Side-chain edits in an antibody Fv against a phage head closure protein

The target was a phage head closure protein from Clostridium: MKYEIGQFRTTIHIFKKKMITNSMGIQVAKYEKIYSIKAGLITSSIREKEVTLANSNKELTLIKLACRNKEDVTDKDYIFFNDKAYNIRNIQREFNNPCMELLCEEVVE

The starting Fv, numbered sequentially along each chain, was the first reference: VH: QVQLVQSGAEVKKPGASVKVSCKAFGYTFTDYYIHWVRQAPGQGLEWVGWIHIKSGETNYAQKFQGRVTMTRDTSISTAYMELSRLRSDDTAVYYCARAEVGLQNLDIWGQGTMVTVSS VL: DIQMTQSPSSVSASVGDRVTIACRASESIGEYLNWYQQRPGKAPQLLIYAADILRSGVPSRFSGSGSGTDFTLTINSLQPEDFATYYCQQRYDDRSTFGGGTKLEIK

All structures and binding outcomes described here were computed, and none was measured.

The first variant carried heavy His52→Arg, replacing a histidine that had no stable contact with the target. The edit was predicted to make the Fv bind better, and this variant became the reference. Arg52 formed a salt bridge with target Glu109, probably helped by its greater reach and dependable positive charge.

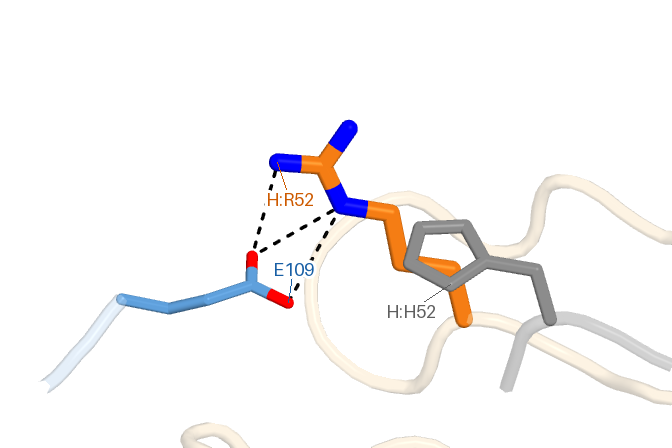
Heavy His52→Arg beside target Glu109, with the old side chain gray, the new one orange and the target blue. Only one of the repeated predictions is pictured each time, with dashes for its possible hydrogen bonds; some don't hold up in repeat predictions, and the text doesn't count them.

Heavy Lys54→Gly was paired with heavy Leu103→Tyr. The lysine had hydrogen-bonded to the backbone of target Glu109, and the leucine had rested against target Phe15 and Phe80. For predicted binding, the pair was severely detrimental and was dropped. No reliable pose emerged, so a lost hydrogen bond and crowding by tyrosine remained only possible causes.

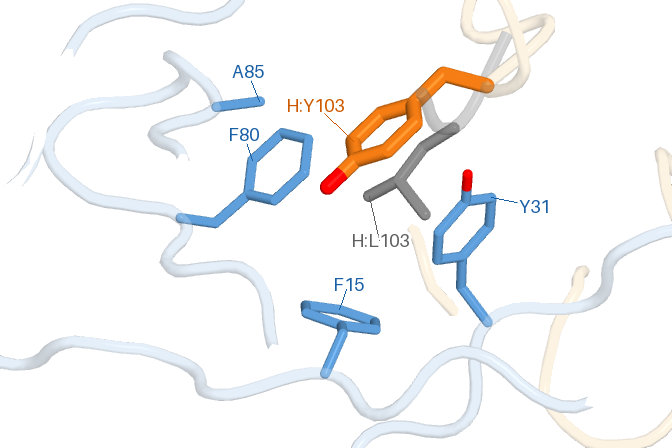
Heavy Leu103→Tyr, overlaid on the reference pose, near target Phe15, Tyr31 and Phe80.

The next variant combined light Asp52→Thr, Ile53→Val and Arg91→Gly. Asp52 had formed a salt bridge with target Lys33, Ile53 had lain against target His13 and Phe15, and Arg91 had lacked a steady partner. Modelled affinity fell sharply, and the reference stood. The complex could not be placed with confidence, though losing the salt bridge may have contributed.

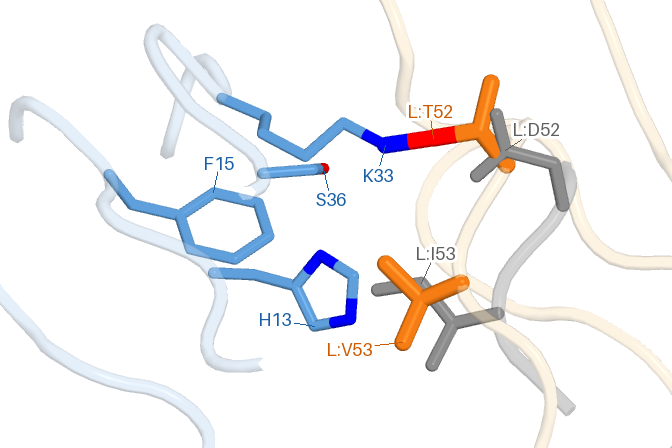
Light Asp52→Thr and Ile53→Val near target His13, Phe15 and Lys33.

Heavy Asp31→His and Val101→Asn came with light Ile53→Ser. Asp31 had paired with target Lys58 and touched target Val108, Val101 had met target Glu109, and Ile53 had covered target His13 and Phe15. Much predicted affinity was lost, and the edits were discarded. There was no dependable pose, but making two nonpolar contacts polar was a plausible cost.

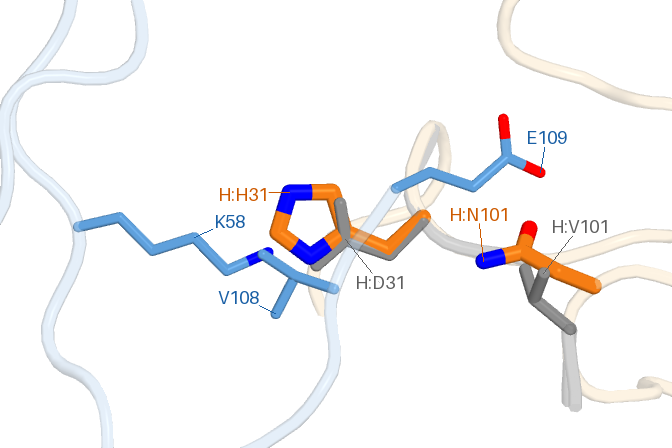
Heavy Asp31→His and Val101→Asn, overlaid on the reference pose, near target Lys58, Val108 and Glu109.

Heavy Asp31→Ser and light Ile53→Thr again altered the partners of target Lys58 and of target His13 and Phe15. Together they were predicted to be highly detrimental and were not kept. The binding geometry was uncertain, and the effect of the lost charge could not be separated from that of a more polar light residue 53.

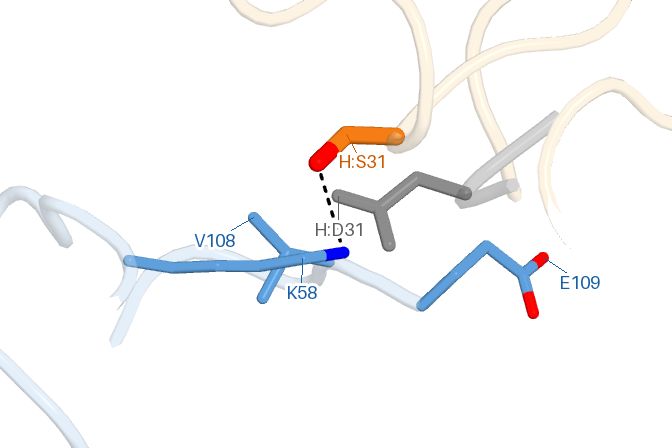
Heavy Asp31→Ser near target Lys58, Val108 and Glu109.

Light Arg91→Ser changed a residue with no lasting target contact. In the model it made the Fv bind better, and it entered the reference. Serine found no steady partner either, so the contacts did not explain the gain.

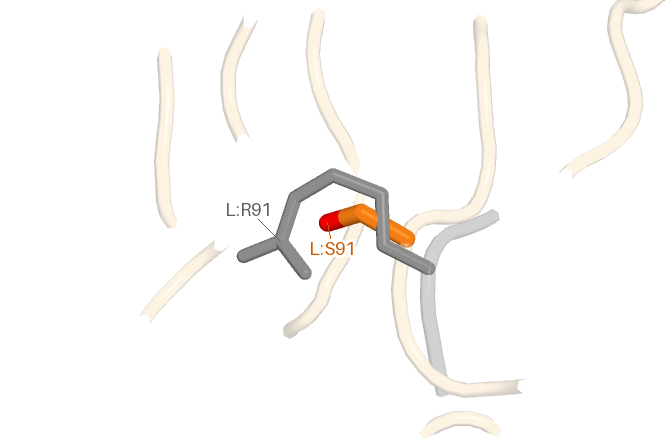
Light Arg91→Ser, with no target residue close enough to be drawn.

Heavy Tyr33→Asn and Glu100→Leu were joined by light Ile53→Gln. Tyr33 had grazed target Glu109, Glu100 had hydrogen-bonded to target Tyr78 and leaned on target Phe80, and Ile53 had touched target His13, Phe15 and Lys33. As far as computed binding went, the set was very harmful, and the reference stayed. No trustworthy pose resulted, although leucine could not have supplied the glutamate's hydrogen bond.

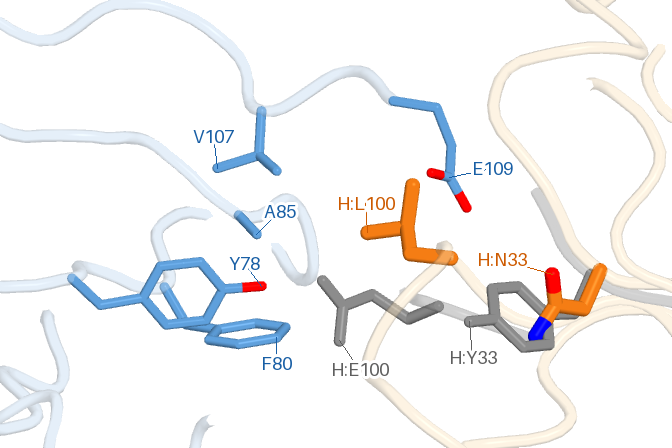
Heavy Tyr33→Asn and Glu100→Leu, overlaid on the reference pose, near target Tyr78, Phe80 and Glu109.

Light Tyr32→Trp and Tyr92→Phe changed two rings lying against target Lys30. Tyr32 had also hydrogen-bonded to the backbone of target Tyr31, and Tyr92 had made a backbone hydrogen bond with target Lys30. The pair seemed to diminish predicted affinity greatly and was set aside. Without a credible pose, a poor fit of the larger tryptophan was only a conjecture.

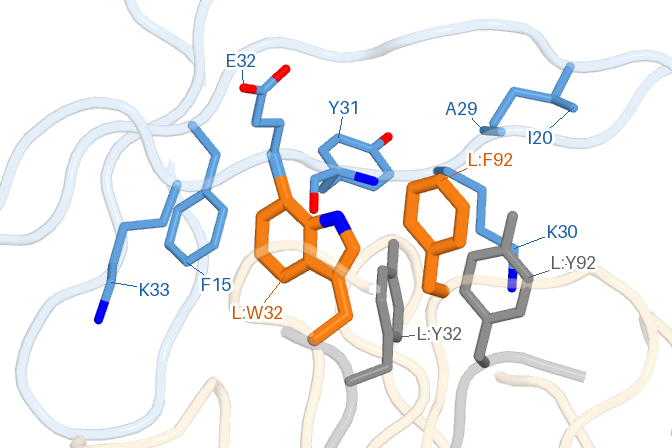
Light Tyr32→Trp and Tyr92→Phe near target Ile20, Lys30 and Tyr31.

Heavy Tyr33→Gln replaced the ring that brushed target Glu109. Predicted affinity was neither gained nor lost, and the reference was retained. Glutamine packed against target Glu109 and hydrogen-bonded to it, but heavy Glu100 lost contact with target Phe80, perhaps offsetting the benefit.

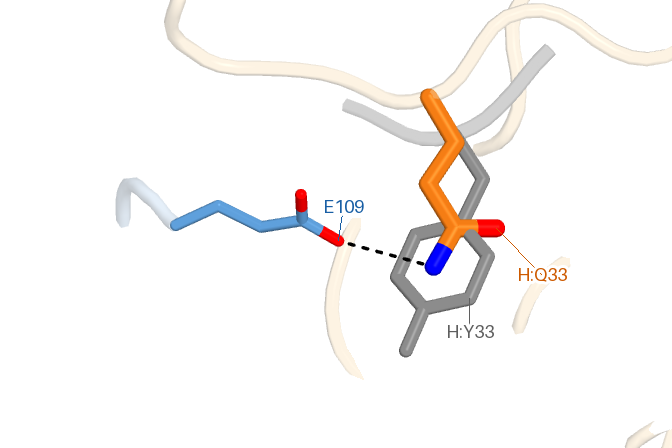
Heavy Tyr33→Gln beside target Glu109.

Heavy Arg52→Asn and Leu103→Trp accompanied light Leu54→Arg. Arg52 had paired with target Glu109, Leu103 had nestled among target Phe15, Tyr31 and Phe80, and Leu54 had scarcely reached target Asp83. The combination was predicted to be strongly detrimental and was dropped. Its pose was unresolved, with the missing salt bridge and the bulk of tryptophan both possible causes.

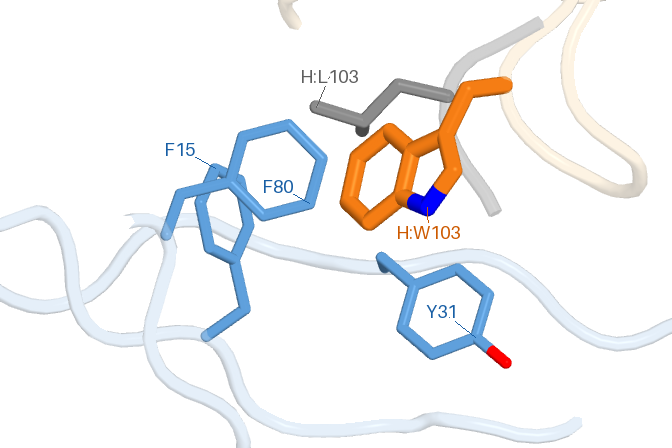
Heavy Leu103→Trp near target Phe15, Tyr31 and Phe80.

Light Arg55→Lys altered a residue in marginal contact with target Asp83. The Fv was expected to bind about as before, and the reference kept its arginine. Lysine made the same faint contact, consistent with a peripheral exchange that conserved charge.

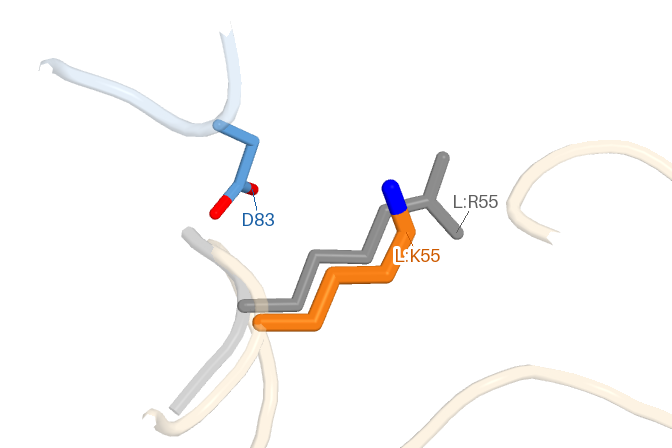
Light Arg55→Lys beside target Asp83.

Light Tyr49→Ile changed a framework residue that had packed against target Phe80 and Asp83 and hydrogen-bonded to the latter. For modelled binding it was very detrimental, and it was not kept. Isoleucine still touched target Phe80 but lost target Asp83. Light Ile53 gained contact with target Phe80, while light Glu31 lost its salt bridge to target Lys33. The site apparently needed tyrosine's reach and hydroxyl as well as its nonpolar surface.

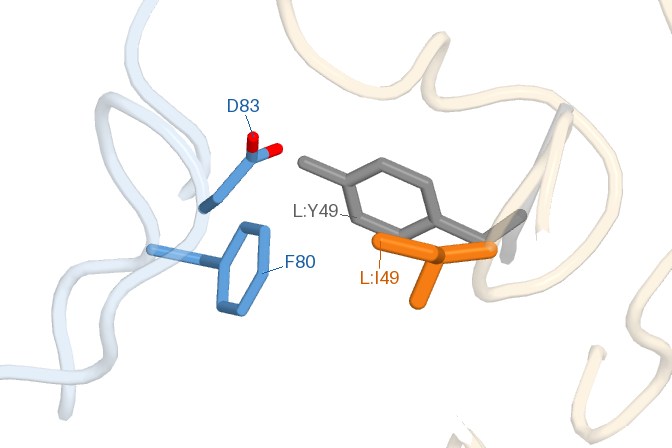
Light Tyr49→Ile near target Phe80 and Asp83.

Heavy Asp31→His, Tyr33→Gln and Gly102→Pro were made together. Asp31 had engaged target Lys58 and Val108, whereas Tyr33 had only skimmed target Glu109, and Gly102 target Tyr31 and Tyr78. The edits enhanced predicted affinity, and all three passed into the reference. His31 gave up the salt bridge but kept target Val108, hydrogen-bonded to target Glu106 and bonded backbone to backbone with target Glu109. Gln33 also hydrogen-bonded to that glutamate, Pro102 packed against both target tyrosines, and heavy Tyr32 and Glu100 engaged target Lys84. Fuller packing and new polar contacts probably both helped, but no single edit could be credited.

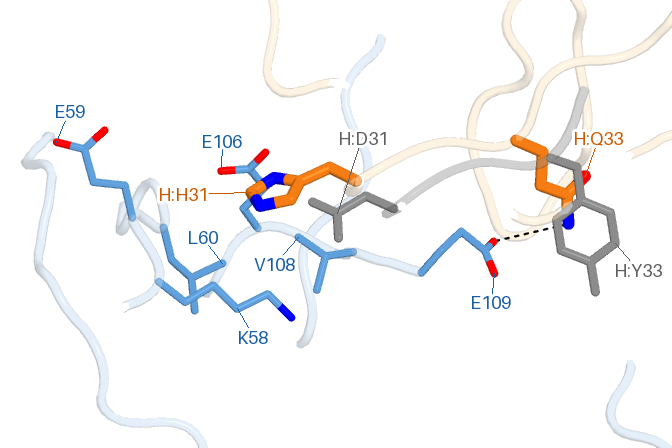
Heavy Asp31→His and Tyr33→Gln near target Lys58, Glu106, Val108 and Glu109.

Heavy His31→Asn and Val101→Ile followed. The histidine had contacted target Glu106, Val108 and Glu109, and the valine target Val107 and Glu109. Computed affinity was essentially unchanged, so the reference stood. Asn31 traded the bond to target Glu106 for packing against target Lys58, Ile101 kept the valine's partners, and heavy Glu100 lost target Lys84. The preserved packing and backbone bond at target Val107 to Glu109 may have sufficed.

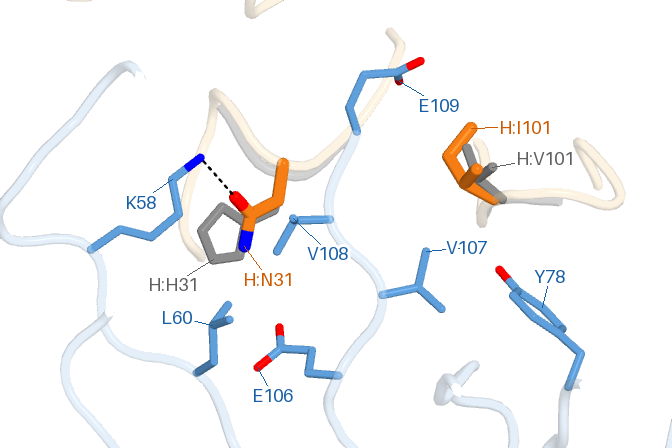
Heavy His31→Asn and Val101→Ile near target Lys58 and Glu106 to Glu109.

Heavy Arg52→Asp and light Tyr49→Leu replaced the partners of target Glu109 and of target Phe80 and Asp83, respectively. They were predicted to be detrimental and were discarded. Asp52 made no stable contact, plausibly repelled by the glutamate, and Leu49 retained only target Phe80. Heavy His31 and Tyr32 also lost hydrogen bonds to the target.

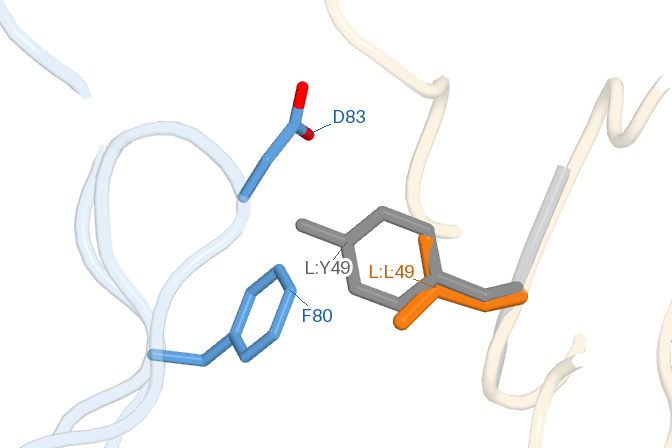
Light Tyr49→Leu near target Phe80 and Asp83.

Heavy Pro102→Ile was combined with light Ser56→His. The proline had lain against target Tyr31 and Tyr78, and the serine had made side-chain and backbone hydrogen bonds with target Asp83. The variant was predicted to bind better and became the reference. Ile102 reached target Phe80 and Ala85 as well as both tyrosines, heavy Val101 gained target Val108, and His56 kept only the backbone bond. Broader nonpolar packing may have outweighed contacts lost at target Asp83, Lys84 and Glu106, though neither edit was tested alone.

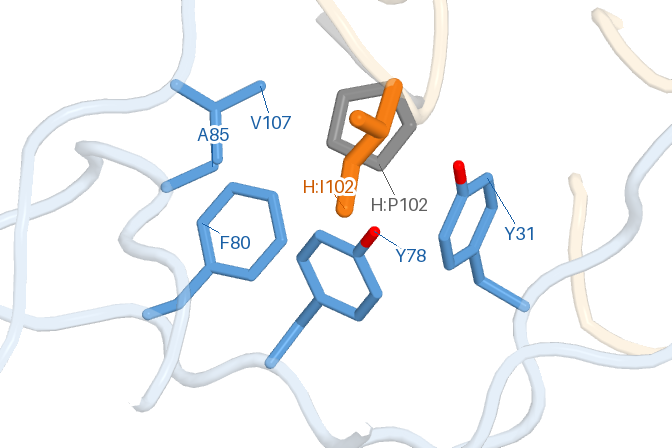
Heavy Pro102→Ile near target Tyr31, Tyr78, Phe80 and Ala85.

Heavy Tyr32→Ile came with light Tyr49→Ile and Asp52→Gly. Tyr32 had lightly touched target Lys84, Glu106 and Glu109, Tyr49 had held target Phe80 and Asp83, and Asp52 had paired with target Lys33. For predicted binding the set was detrimental, and it was dropped. Ile32 and Gly52 had no steady partners, and Ile49 kept only target Phe80. The pose shifted, perhaps for want of those polar anchors, bringing the heavy chain against target Val51 and Leu53 and breaking the salt bridge of heavy Arg52.

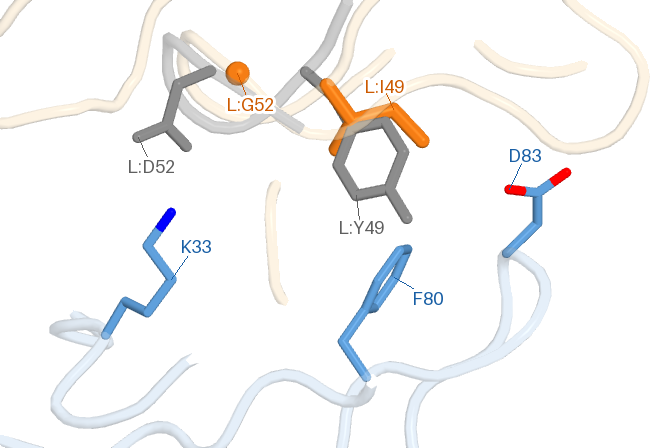
Light Tyr49→Ile and Asp52→Gly near target Lys33, Phe80 and Asp83.

Light Ile53→Val and Asp93→Glu changed one residue resting on target His13 and Phe15 and another just within reach of target Lys30. They seemed to leave modelled affinity intact and were not carried forward. Val53 touched target His13 and Lys33, and Glu93 stayed marginal. This tolerance suggested that the earlier loss involving Val53 owed more to its companion edits.

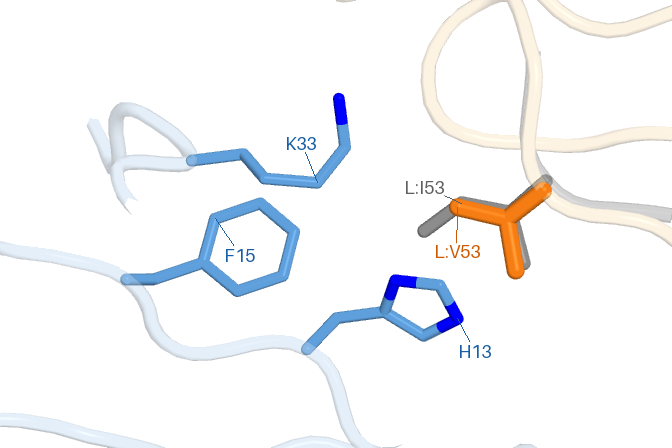
Light Ile53→Val near target His13, Phe15 and Lys33.

The best design carried heavy His31, Gln33, Arg52 and Ile102 with light Ser91 and His56. It had a confidently modelled interface and was predicted to bind far better than the start: VH: QVQLVQSGAEVKKPGASVKVSCKAFGYTFTHYQIHWVRQAPGQGLEWVGWIRIKSGETNYAQKFQGRVTMTRDTSISTAYMELSRLRSDDTAVYYCARAEVILQNLDIWGQGTMVTVSS VL: DIQMTQSPSSVSASVGDRVTIACRASESIGEYLNWYQQRPGKAPQLLIYAADILRHGVPSRFSGSGSGTDFTLTINSLQPEDFATYYCQQSYDDRSTFGGGTKLEIK

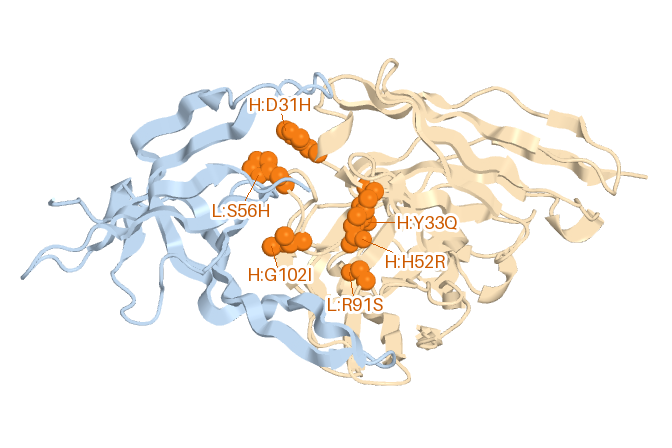
The final complex, with the target pale blue, the binder pale orange and side chains that differ from the start as orange spheres.

The predictions favored aliphatic side chains at heavy 101 to 103, with Ile102 and Leu103 covering the aromatic patch of target Phe15, Tyr31, Tyr78 and Phe80. Around target Glu109 they favored a long cation at heavy 52, accompanied by hydrogen bonds from heavy Gln33 and the backbone of heavy 31. On the light chain they favored Tyr49 spanning target Phe80 and Asp83, acids at 31 and 52 facing target Lys33, isoleucine or valine at 53, tyrosines at 32 and 92 beside target Lys30, and serine over arginine at 91.

The clearest thing to avoid was an aliphatic residue at light 49. Polar residues at light 53, large aromatics at heavy 103 and loss of the favored charge at position 52 of either chain also accompanied weaker predicted binding, though always alongside other edits.